Engineer: How does an antibody grip a largely helical surface that mixes small hydrophobic patches with charged and polar side chains? The target is a DUF7673 family protein from an unclassified Thioalkalivibrio.

Target sequence: MNPATLEALNQLADAAESPTGQGRHVRLFLLGLFNGQEFPFDLTRLRVIDPDLQVAALRVLAFDMRSGTEIDHWISGGAERLARWVRLEIHSQP

Starting Fv: VH: DVQLQESGPSLVKPSQTLSLTCSVTGDSISSGVWSWIRKFPGNRLEYMGYVYKDDITEYNPSLKSRISITRDTSKNQYYLDLNSVTTEDTATYYCANSYFDYWGQGTLVTVSA VL: DIVLTQSPATLSVTPGNSVSLSCRASQSVLDFLHWYQQKSHESPRLLIKFANQLESGIPSRFSGSGSGTDFTLSINSVETEDFGMYFCQQDYDVNVTFGGGTKLEIK

Structure prediction before any mutation:
Amino acid sequence: MNPATLEALNQLADAAESPTGQGRHVRLFLLGLFNGQEFPFDLTRLRVIDPDLQVAALRVLAFDMRSGTEIDHWISGGAERLARWVRLEIHSQP
Amino acid sequence: DVQLQESGPSLVKPSQTLSLTCSVTGDSISSGVWSWIRKFPGNRLEYMGYVYKDDITEYNPSLKSRISITRDTSKNQYYLDLNSVTTEDTATYYCANSYFDYWGQGTLVTVSA
Amino acid sequence: DIVLTQSPATLSVTPGNSVSLSCRASQSVLDFLHWYQQKSHESPRLLIKFANQLESGIPSRFSGSGSGTDFTLSINSVETEDFGMYFCQQDYDVNVTFGGGTKLEIK
């Protein structure tokens, strides 16, 4: 992964940690890239995140479409972080 | 106000290791992606590689057997080591951030007997 | 690696005239193509990101166009401070590459 794309992925991963509505949109985006069957992603969520995160998402999408490598390989602590995000989104309903 | 500054020797003999330091101010290197780039005589730019958190590195395949990029977060510095240099490694060496929107001033390293 | 071919290698211009610099990629880089200026004894300076987005603080006489494989940097009414080297750079591929540069010099 080139340095600009890796930085973009890091920015998205950090935003996904936030308890805000934007954080949830970014978290669902990354879960959708990791496991689109379990976490189908509503593309319109990207309309309401900050412009710098929109650009980061486009960089990561371009890499993902070309790479056979899953994003959990490139996210620092990726498997553990993704597992925590999975649990968070599964438990988001009472 | 991120600032990067290269330091190290300006002259290295063939077969030795070229070692440079990038000092970063205005941001912590413990996060982010930190790169090395060089410019040869004749104005050709070459991307060399990066270091990332958890000391993850990726190198230009043309350099992979000779290059090492490391960091010391306590000093807010990262380093380039290029082994077994030849005169063809004579270049101006730059440190840069992930998006290449911040560059150091560059340091000329001459490889000469 | 994606090869970026810049032309012409040298471009002589009288201040006040407009110029266009070419960058051609060996395969599509979408719009992940960026332009830098480097004056003598200075570090590269980002001018244009994503083919056509002017970086903050860069004069509006600079503009970029193109996508895929063919890209153009335009300088409208060249000023004396614009002389120097211009490089294109792609970060679409896993390995970042730069063009060979165009030297903009006074005629």

Analyst: It needs to cover the greasy patches while giving buried polar groups partners. All structures and binding effects here are computed, not measured. HC and LC mark the antibody's heavy and light chains, each numbered sequentially; residues without a chain label are the target's.

Engineer: How do LC p.Phe32Gln, p.Asp91Tyr and p.Asp93Glu look for binding?

Analyst: Very poor; predicted binding deteriorates sharply. In the parent sequence, LC Phe32 rests against Arg59 and Ala62, while LC Asp91 and Asp93 pair with Arg59 and Arg66. The mutant has no reliable placement, perhaps because Arg59 loses both a ring and a countercharge.

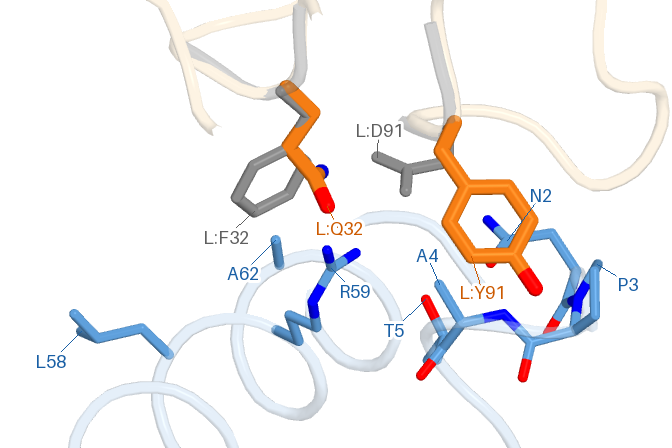
LC p.Asp91Tyr and p.Phe32Gln near Asn2, Arg59 and Ala62, overlaid on the parent's pose, with old side chains gray, new ones orange and target residues blue. Dashes in these pictures mark polar contacts in a single prediction; the text counts only contacts that most of the models share.

Engineer: What follows from HC p.Tyr52Leu with LC p.Phe50Asp and p.Tyr92Trp?

Analyst: Decline, predicted to be steep, with no dependable pose. Three aromatic contacts change at once: HC Tyr52 with Leu6 and Asn10, LC Phe50 with Val55 and Arg59, and LC Tyr92 with Arg66. Their effects cannot be separated.

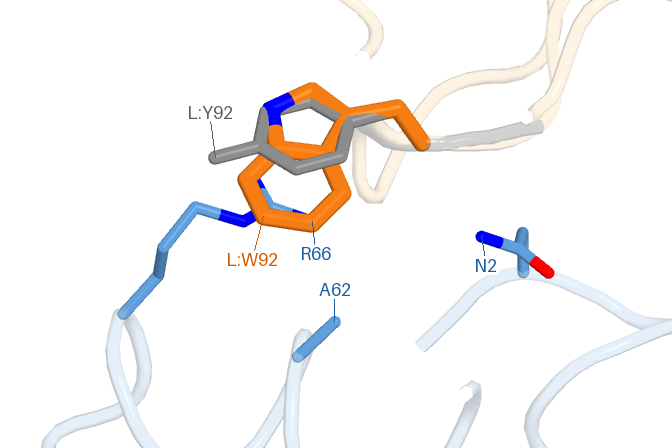
LC p.Tyr92Trp beside Asn2, Ala62 and Arg66.

Engineer: Would HC p.Gly32Gln and p.Phe100Ile hurt the grip?

Analyst: No, predicted binding holds steady. Glutamine lies against Glu7, which glycine only grazes, but isoleucine gives up phenylalanine's contact with Pro3. Gain and loss may cancel. The parent sequence stays.

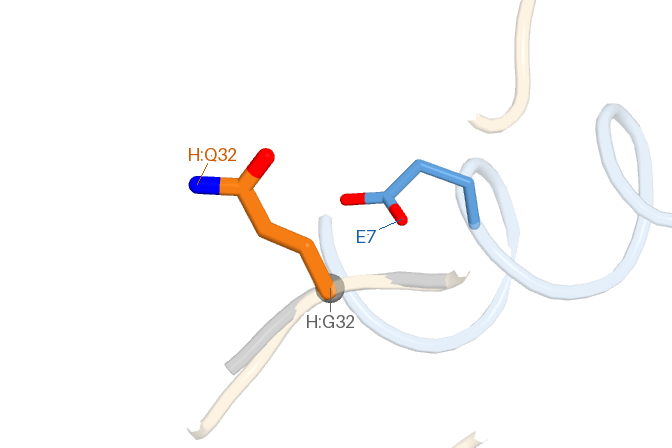
HC p.Gly32Gln beside Glu7.

Engineer: Is the mutant with HC p.Tyr50Phe and p.Phe100Val stronger or weaker?

Analyst: Weaker, as modelled. HC Phe50 still covers Pro3 and Leu6 but lacks the hydroxyl that bonds to the Met1 backbone. Valine loses the Pro3 contact, and HC Tyr99 loses its bond to Gln11. Since the previous mutant tolerates losing HC Phe100, the hydroxyl is a plausible cause.

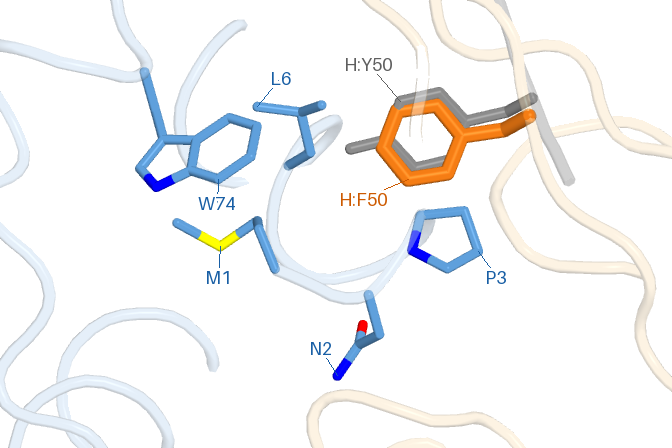
HC p.Tyr50Phe near Met1, Pro3 and Leu6.

Engineer: Does the binder attach better after HC p.Lys53Thr, HC p.Ser98Lys and LC p.Tyr92Asp?

Analyst: No, far less well in the prediction, and its position is uncertain. The original residues engage Asn10 and Ser76, Glu7, and Arg66, respectively. Lysine near Glu7 and aspartate near Arg66 sound complementary, but matching charges evidently does not suffice.

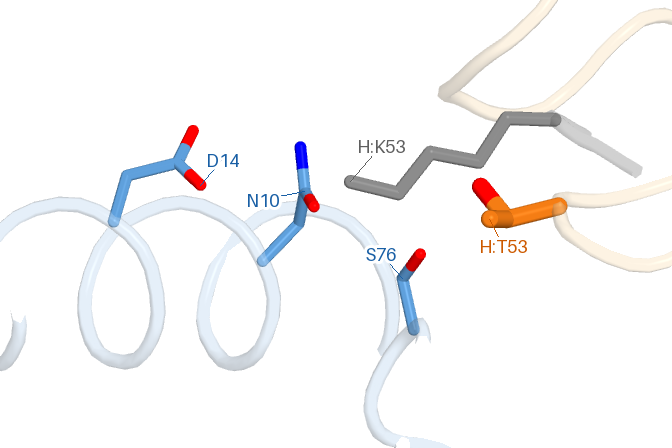
HC p.Lys53Thr near Asn10, Asp14 and Ser76.

Engineer: How do HC p.Lys53Arg and p.Tyr99Val look?

Analyst: Poor; predicted binding falls. Arginine trades a hydrogen bond to Asn10 for a salt bridge to Asp14, and remains near the like-charged Arg81. HC Tyr99 spans Ala4, Glu7 and Arg59 and bonds to Gln11, whereas valine reaches only Ala4. That lost coverage probably outweighs the bridge.

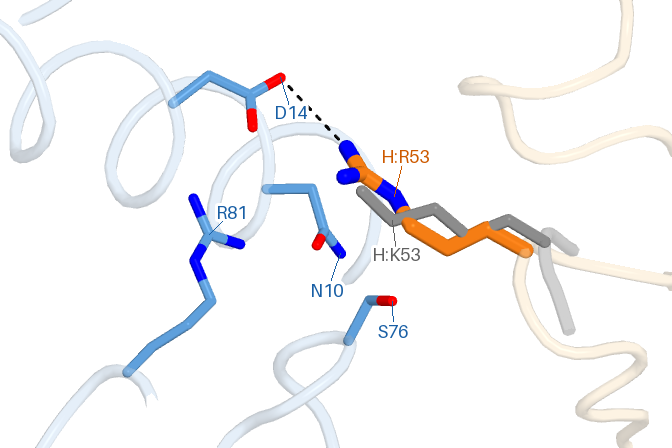
HC p.Lys53Arg among Asn10, Asp14, Ser76 and Arg81.

Engineer: A verdict on HC p.Gly32Arg, p.Tyr50Thr and p.Tyr99Ser?

Analyst: Decline, a large one by prediction, without a trustworthy pose. Shrinking both tyrosines probably uncovers much of the stretch from Met1 to Gln11. The arginine cannot be judged in that company.

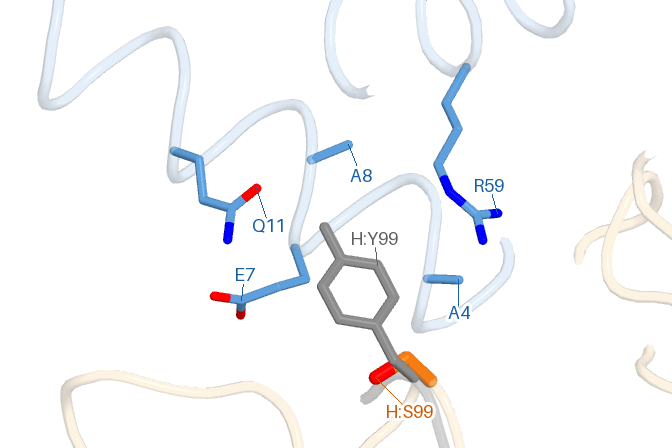
HC p.Tyr99Ser near Ala4, Glu7 and Gln11, overlaid on the parent's pose.

Engineer: Would HC p.Ser35Tyr and p.Asp54Phe hurt the grip?

Analyst: Yes, predicted binding weakens greatly, and no clear pose emerges. HC Ser35 sits at the edge of Pro3, where a ring may not fit. Phenylalanine also cannot replace the hydrogen bond from HC Asp54 to Ser76.

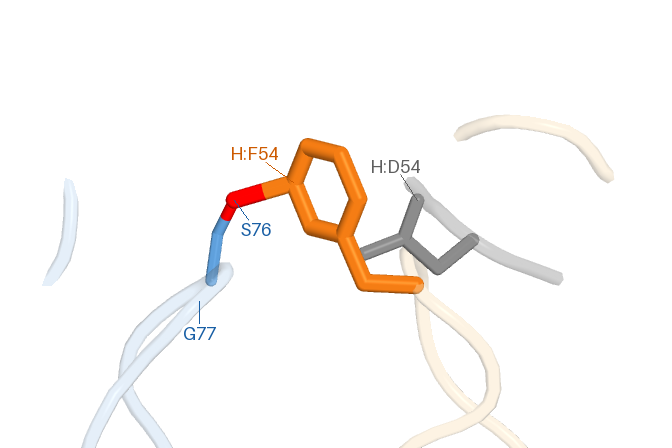
HC p.Asp54Phe beside Ser76 and Gly77.

Engineer: Stronger or weaker with HC p.Val33Leu, HC p.Ser35Gly and LC p.Val94Leu?

Analyst: Much weaker, as computed, with the placement unresolved. HC Val33 nestles against Pro3, Leu6 and Glu7, while the other two positions only brush the target. Leucine might crowd that spot, though the contacts do not settle it.

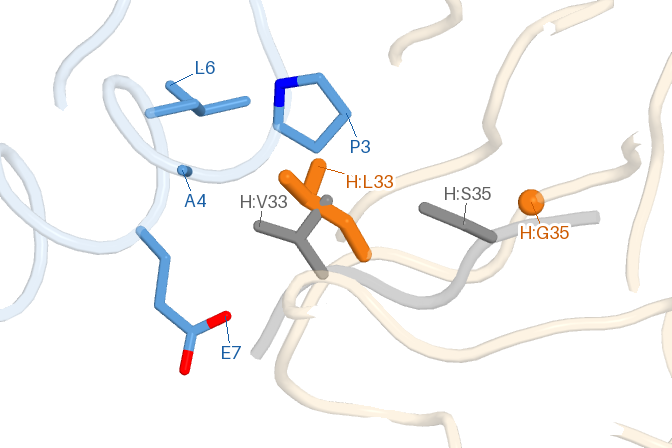
HC p.Val33Leu and p.Ser35Gly near Pro3, Leu6 and Glu7.

Engineer: Does it attach better after HC p.Tyr52Phe and LC p.Val94Asp?

Analyst: Yes, it is predicted to attach better. HC Phe52 keeps the packing against Leu6 and Asn10, so the hydroxyl's bond to Asn10 seems dispensable. LC Asp94 takes over the Arg66 salt bridge from LC Asp93, and HC Tyr50 gains contact with Asn2. Neither mutation earns sole credit; both enter the parent sequence.

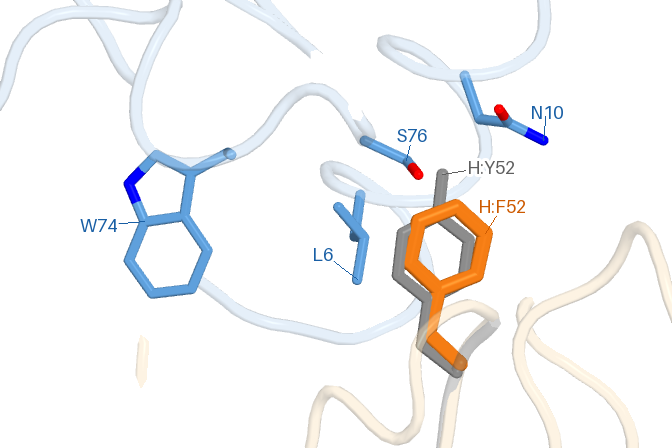
HC p.Tyr52Phe near Leu6, Asn10 and Ser76.

Engineer: How do HC p.Val33Asn, HC p.Tyr99Asn and LC p.Asp94Tyr look?

Analyst: Poor; modelled binding deteriorates. HC Asn33 bonds to the Pro3 backbone but lets go of Glu7, and HC Asn99 only skims Ala4 and Glu7. LC Tyr94 meets Met1 and Phe63, handing Arg66 back to LC Asp93. Thinner coverage of Glu7 may be the cost.

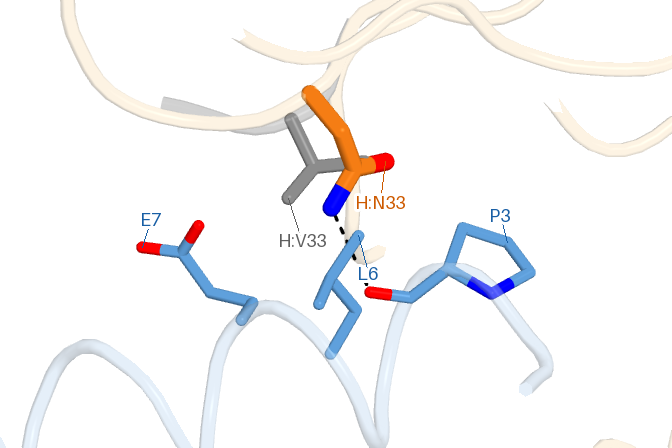
HC p.Val33Asn beside Pro3, Leu6 and Glu7.

Engineer: A verdict on HC p.Gly32Arg with LC p.Asp93Gly?

Analyst: Improvement, by prediction. Arginine forms a salt bridge with Glu7, and HC Ser98 adds a hydrogen bond there, although HC Tyr99 releases Gln11. LC Gly93 keeps the backbone bond to Asn2, which needs no side chain. Both are carried forward, and the earlier collapse with this arginine now looks more attributable to the lost tyrosines.

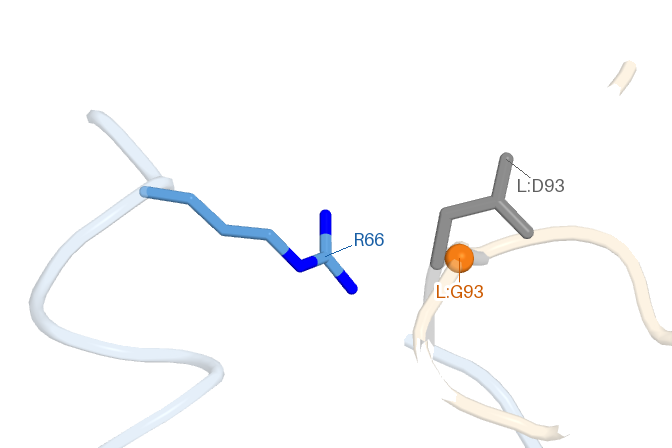
LC p.Asp93Gly near Arg66.

Engineer: Would LC p.Phe32Tyr and p.Asp91Ala hurt the grip?

Analyst: Yes, severely in the prediction, leaving no credible pose. Tyrosine retains the ring that faces Arg59 and Ala62, but alanine cannot form a salt bridge with Arg59, making it the likelier culprit.

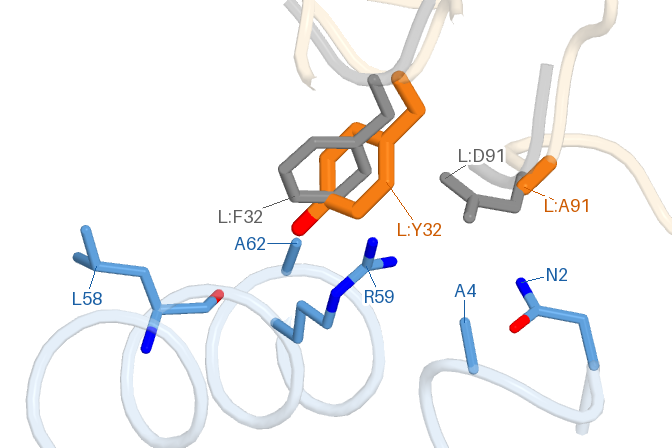
LC p.Phe32Tyr and p.Asp91Ala near Arg59 and Ala62, overlaid on the parent's pose.

Engineer: Stronger or weaker with HC p.Tyr99Arg, LC p.Phe32Leu and LC p.Tyr92Trp?

Analyst: Far weaker, as modelled. HC Arg99 merely grazes the helix that tyrosine covers and loses its bond to the Ala8 backbone. LC Leu32 keeps Arg59 but drops Ala62, while LC Trp92 packs against Ala62 instead of Arg66. Again, replacing HC Tyr99 accompanies a decline.

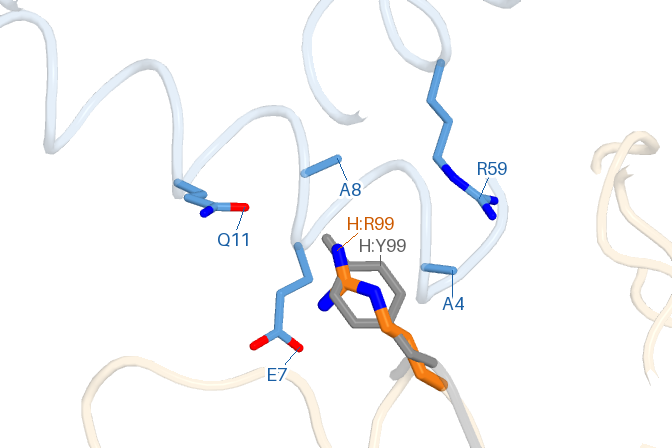
HC p.Tyr99Arg near Ala4, Glu7, Ala8 and Gln11.

Engineer: Does it attach better after LC p.Phe32Tyr, p.Asn52Ser and p.Tyr92Leu?

Analyst: Yes, predicted binding improves. LC Tyr32 preserves the ring's packing and adds a hydrogen bond to the Arg59 backbone. LC Leu92 gives up a backbone bond to Arg66 but lies against both Ala62 and Arg66, and LC Gln27 now bonds to Arg66. LC position 52 stays out of steady contact. All three join the parent sequence, strengthening the suspicion against LC p.Asp91Ala.

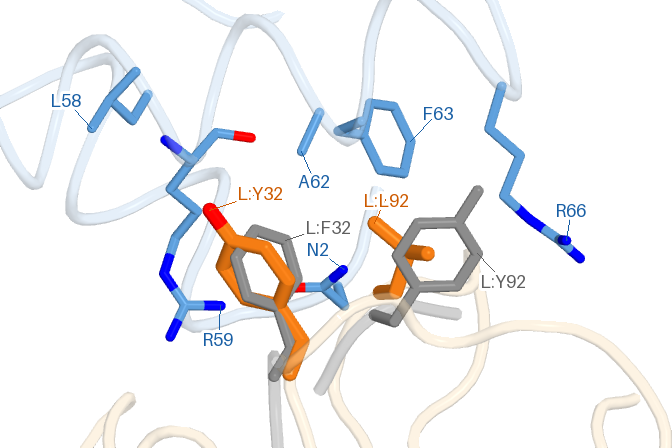
LC p.Phe32Tyr and p.Tyr92Leu near Arg59, Ala62 and Arg66.

Engineer: How do HC p.Ser98Tyr and LC p.Asp91Glu look?

Analyst: Very poor; predicted binding drops sharply. HC Tyr98 loses serine's hydrogen bond to Glu7, and neighboring HC Tyr99 comes off Ala4 and Glu7, suggesting crowding. Glutamate keeps the Arg59 salt bridge but loses the Ala4 contact and a backbone-mediated bond with Arg59. Preserving the charge is not enough here.

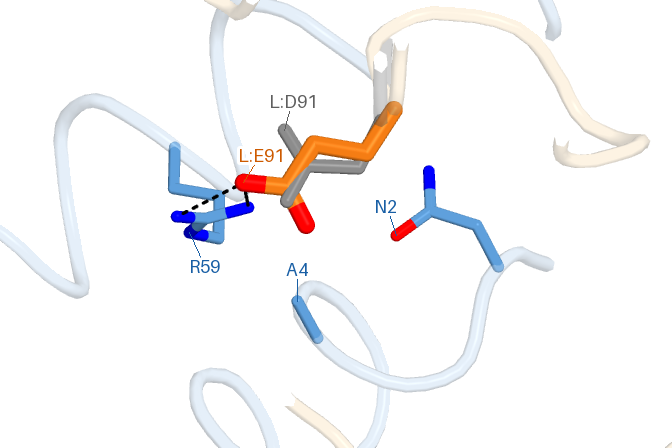
LC p.Asp91Glu beside Asn2, Ala4 and Arg59.

Engineer: A verdict on HC p.Tyr50Ile with LC p.Asp94Leu?

Analyst: Decline, predicted to be large. In the parent sequence, both residues bond to the Met1 backbone, which neither hydrophobic side chain can do. The binder shifts, leaving HC Ile50 brushing Val86 and LC Leu94 at Arg87. The pair probably anchors the target's N-terminus.

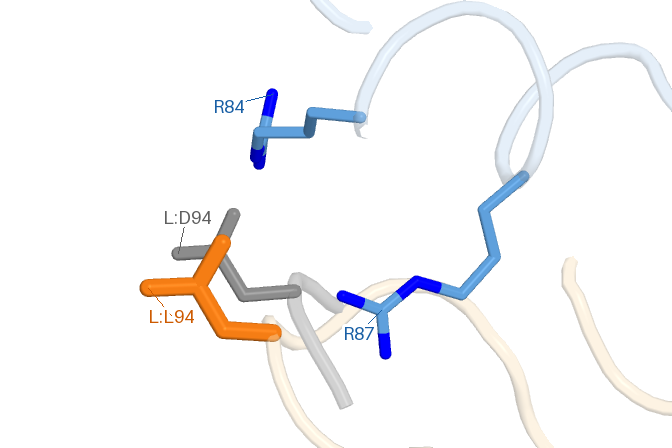
LC p.Asp94Leu near Arg84 and Arg87, with the parent overlaid on the mutant's pose.

Engineer: Would HC p.Phe52Ile with LC p.Ser28Leu and p.Asp91Ile hurt the grip?

Analyst: Yes, predicted binding weakens greatly, and the binder sits differently. HC position 52 leaves Leu6, Asn10 and Ser76 for Phe34 and Val86. LC Ile91, lacking the charge for Arg59, lies against Arg87 and Leu88, and LC position 28 loses its faint touch on Arg66. Losing the ring and the acid plausibly unseats the original pose.

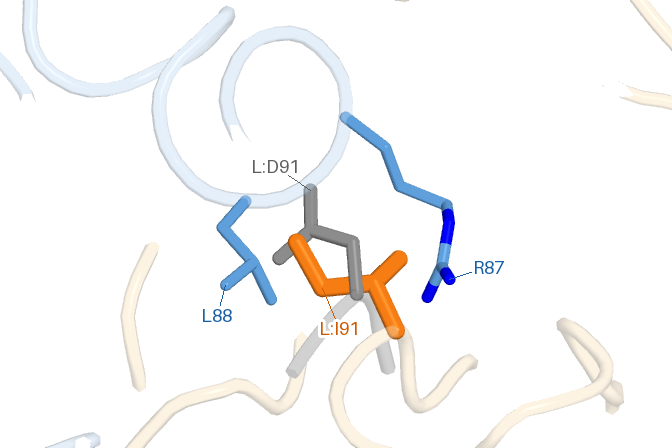
LC p.Asp91Ile near Arg87 and Leu88, with the parent overlaid on the mutant's pose.

Engineer: Which design is best overall?

Analyst: The one with HC p.Gly32Arg and p.Tyr52Phe, plus LC p.Phe32Tyr, p.Asn52Ser, p.Tyr92Leu, p.Asp93Gly and p.Val94Asp. It is predicted to bind far better than the start, with a confidently modelled interface.

Its sequence: VH: DVQLQESGPSLVKPSQTLSLTCSVTGDSISSRVWSWIRKFPGNRLEYMGYVFKDDITEYNPSLKSRISITRDTSKNQYYLDLNSVTTEDTATYYCANSYFDYWGQGTLVTVSA VL: DIVLTQSPATLSVTPGNSVSLSCRASQSVLDYLHWYQQKSHESPRLLIKFASQLESGIPSRFSGSGSGTDFTLSINSVETEDFGMYFCQQDLGDNVTFGGGTKLEIK

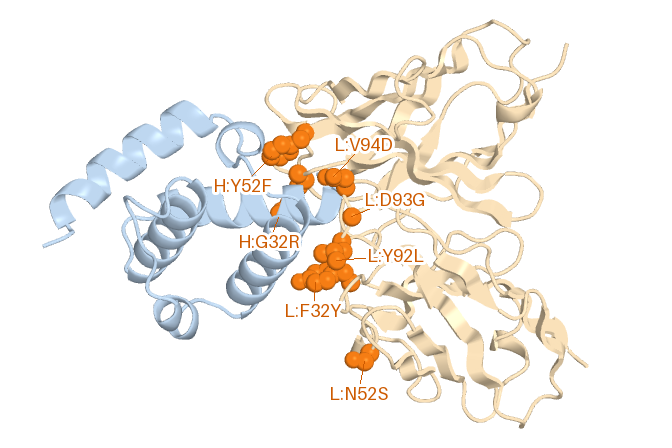
The whole final complex, with the target pale blue, the binder pale orange and side chains that differ from the start as orange spheres.

Engineer: So what does this target want from a binder?

Analyst: The predictions favor enclosing its N-terminal end: compact HC Val33 against Pro3 and Leu6, rings at HC 52 and 99, and HC Tyr50 and LC Asp94 bonding to the Met1 backbone. Glu7 suits HC Arg32 and small, polar HC Ser98, while Ser76 suits HC Asp54. Arg59 favors the short acid LC Asp91 alongside LC Tyr32, with LC Leu92 covering Ala62 and Arg66.

Since the mutations come in groups, each preference is an inference. Still, the predictions argue against replacing LC Asp91, HC Tyr50 or HC Tyr99, removing the ring at HC 52, or forcing bulky rings into HC 35, 54 or 98.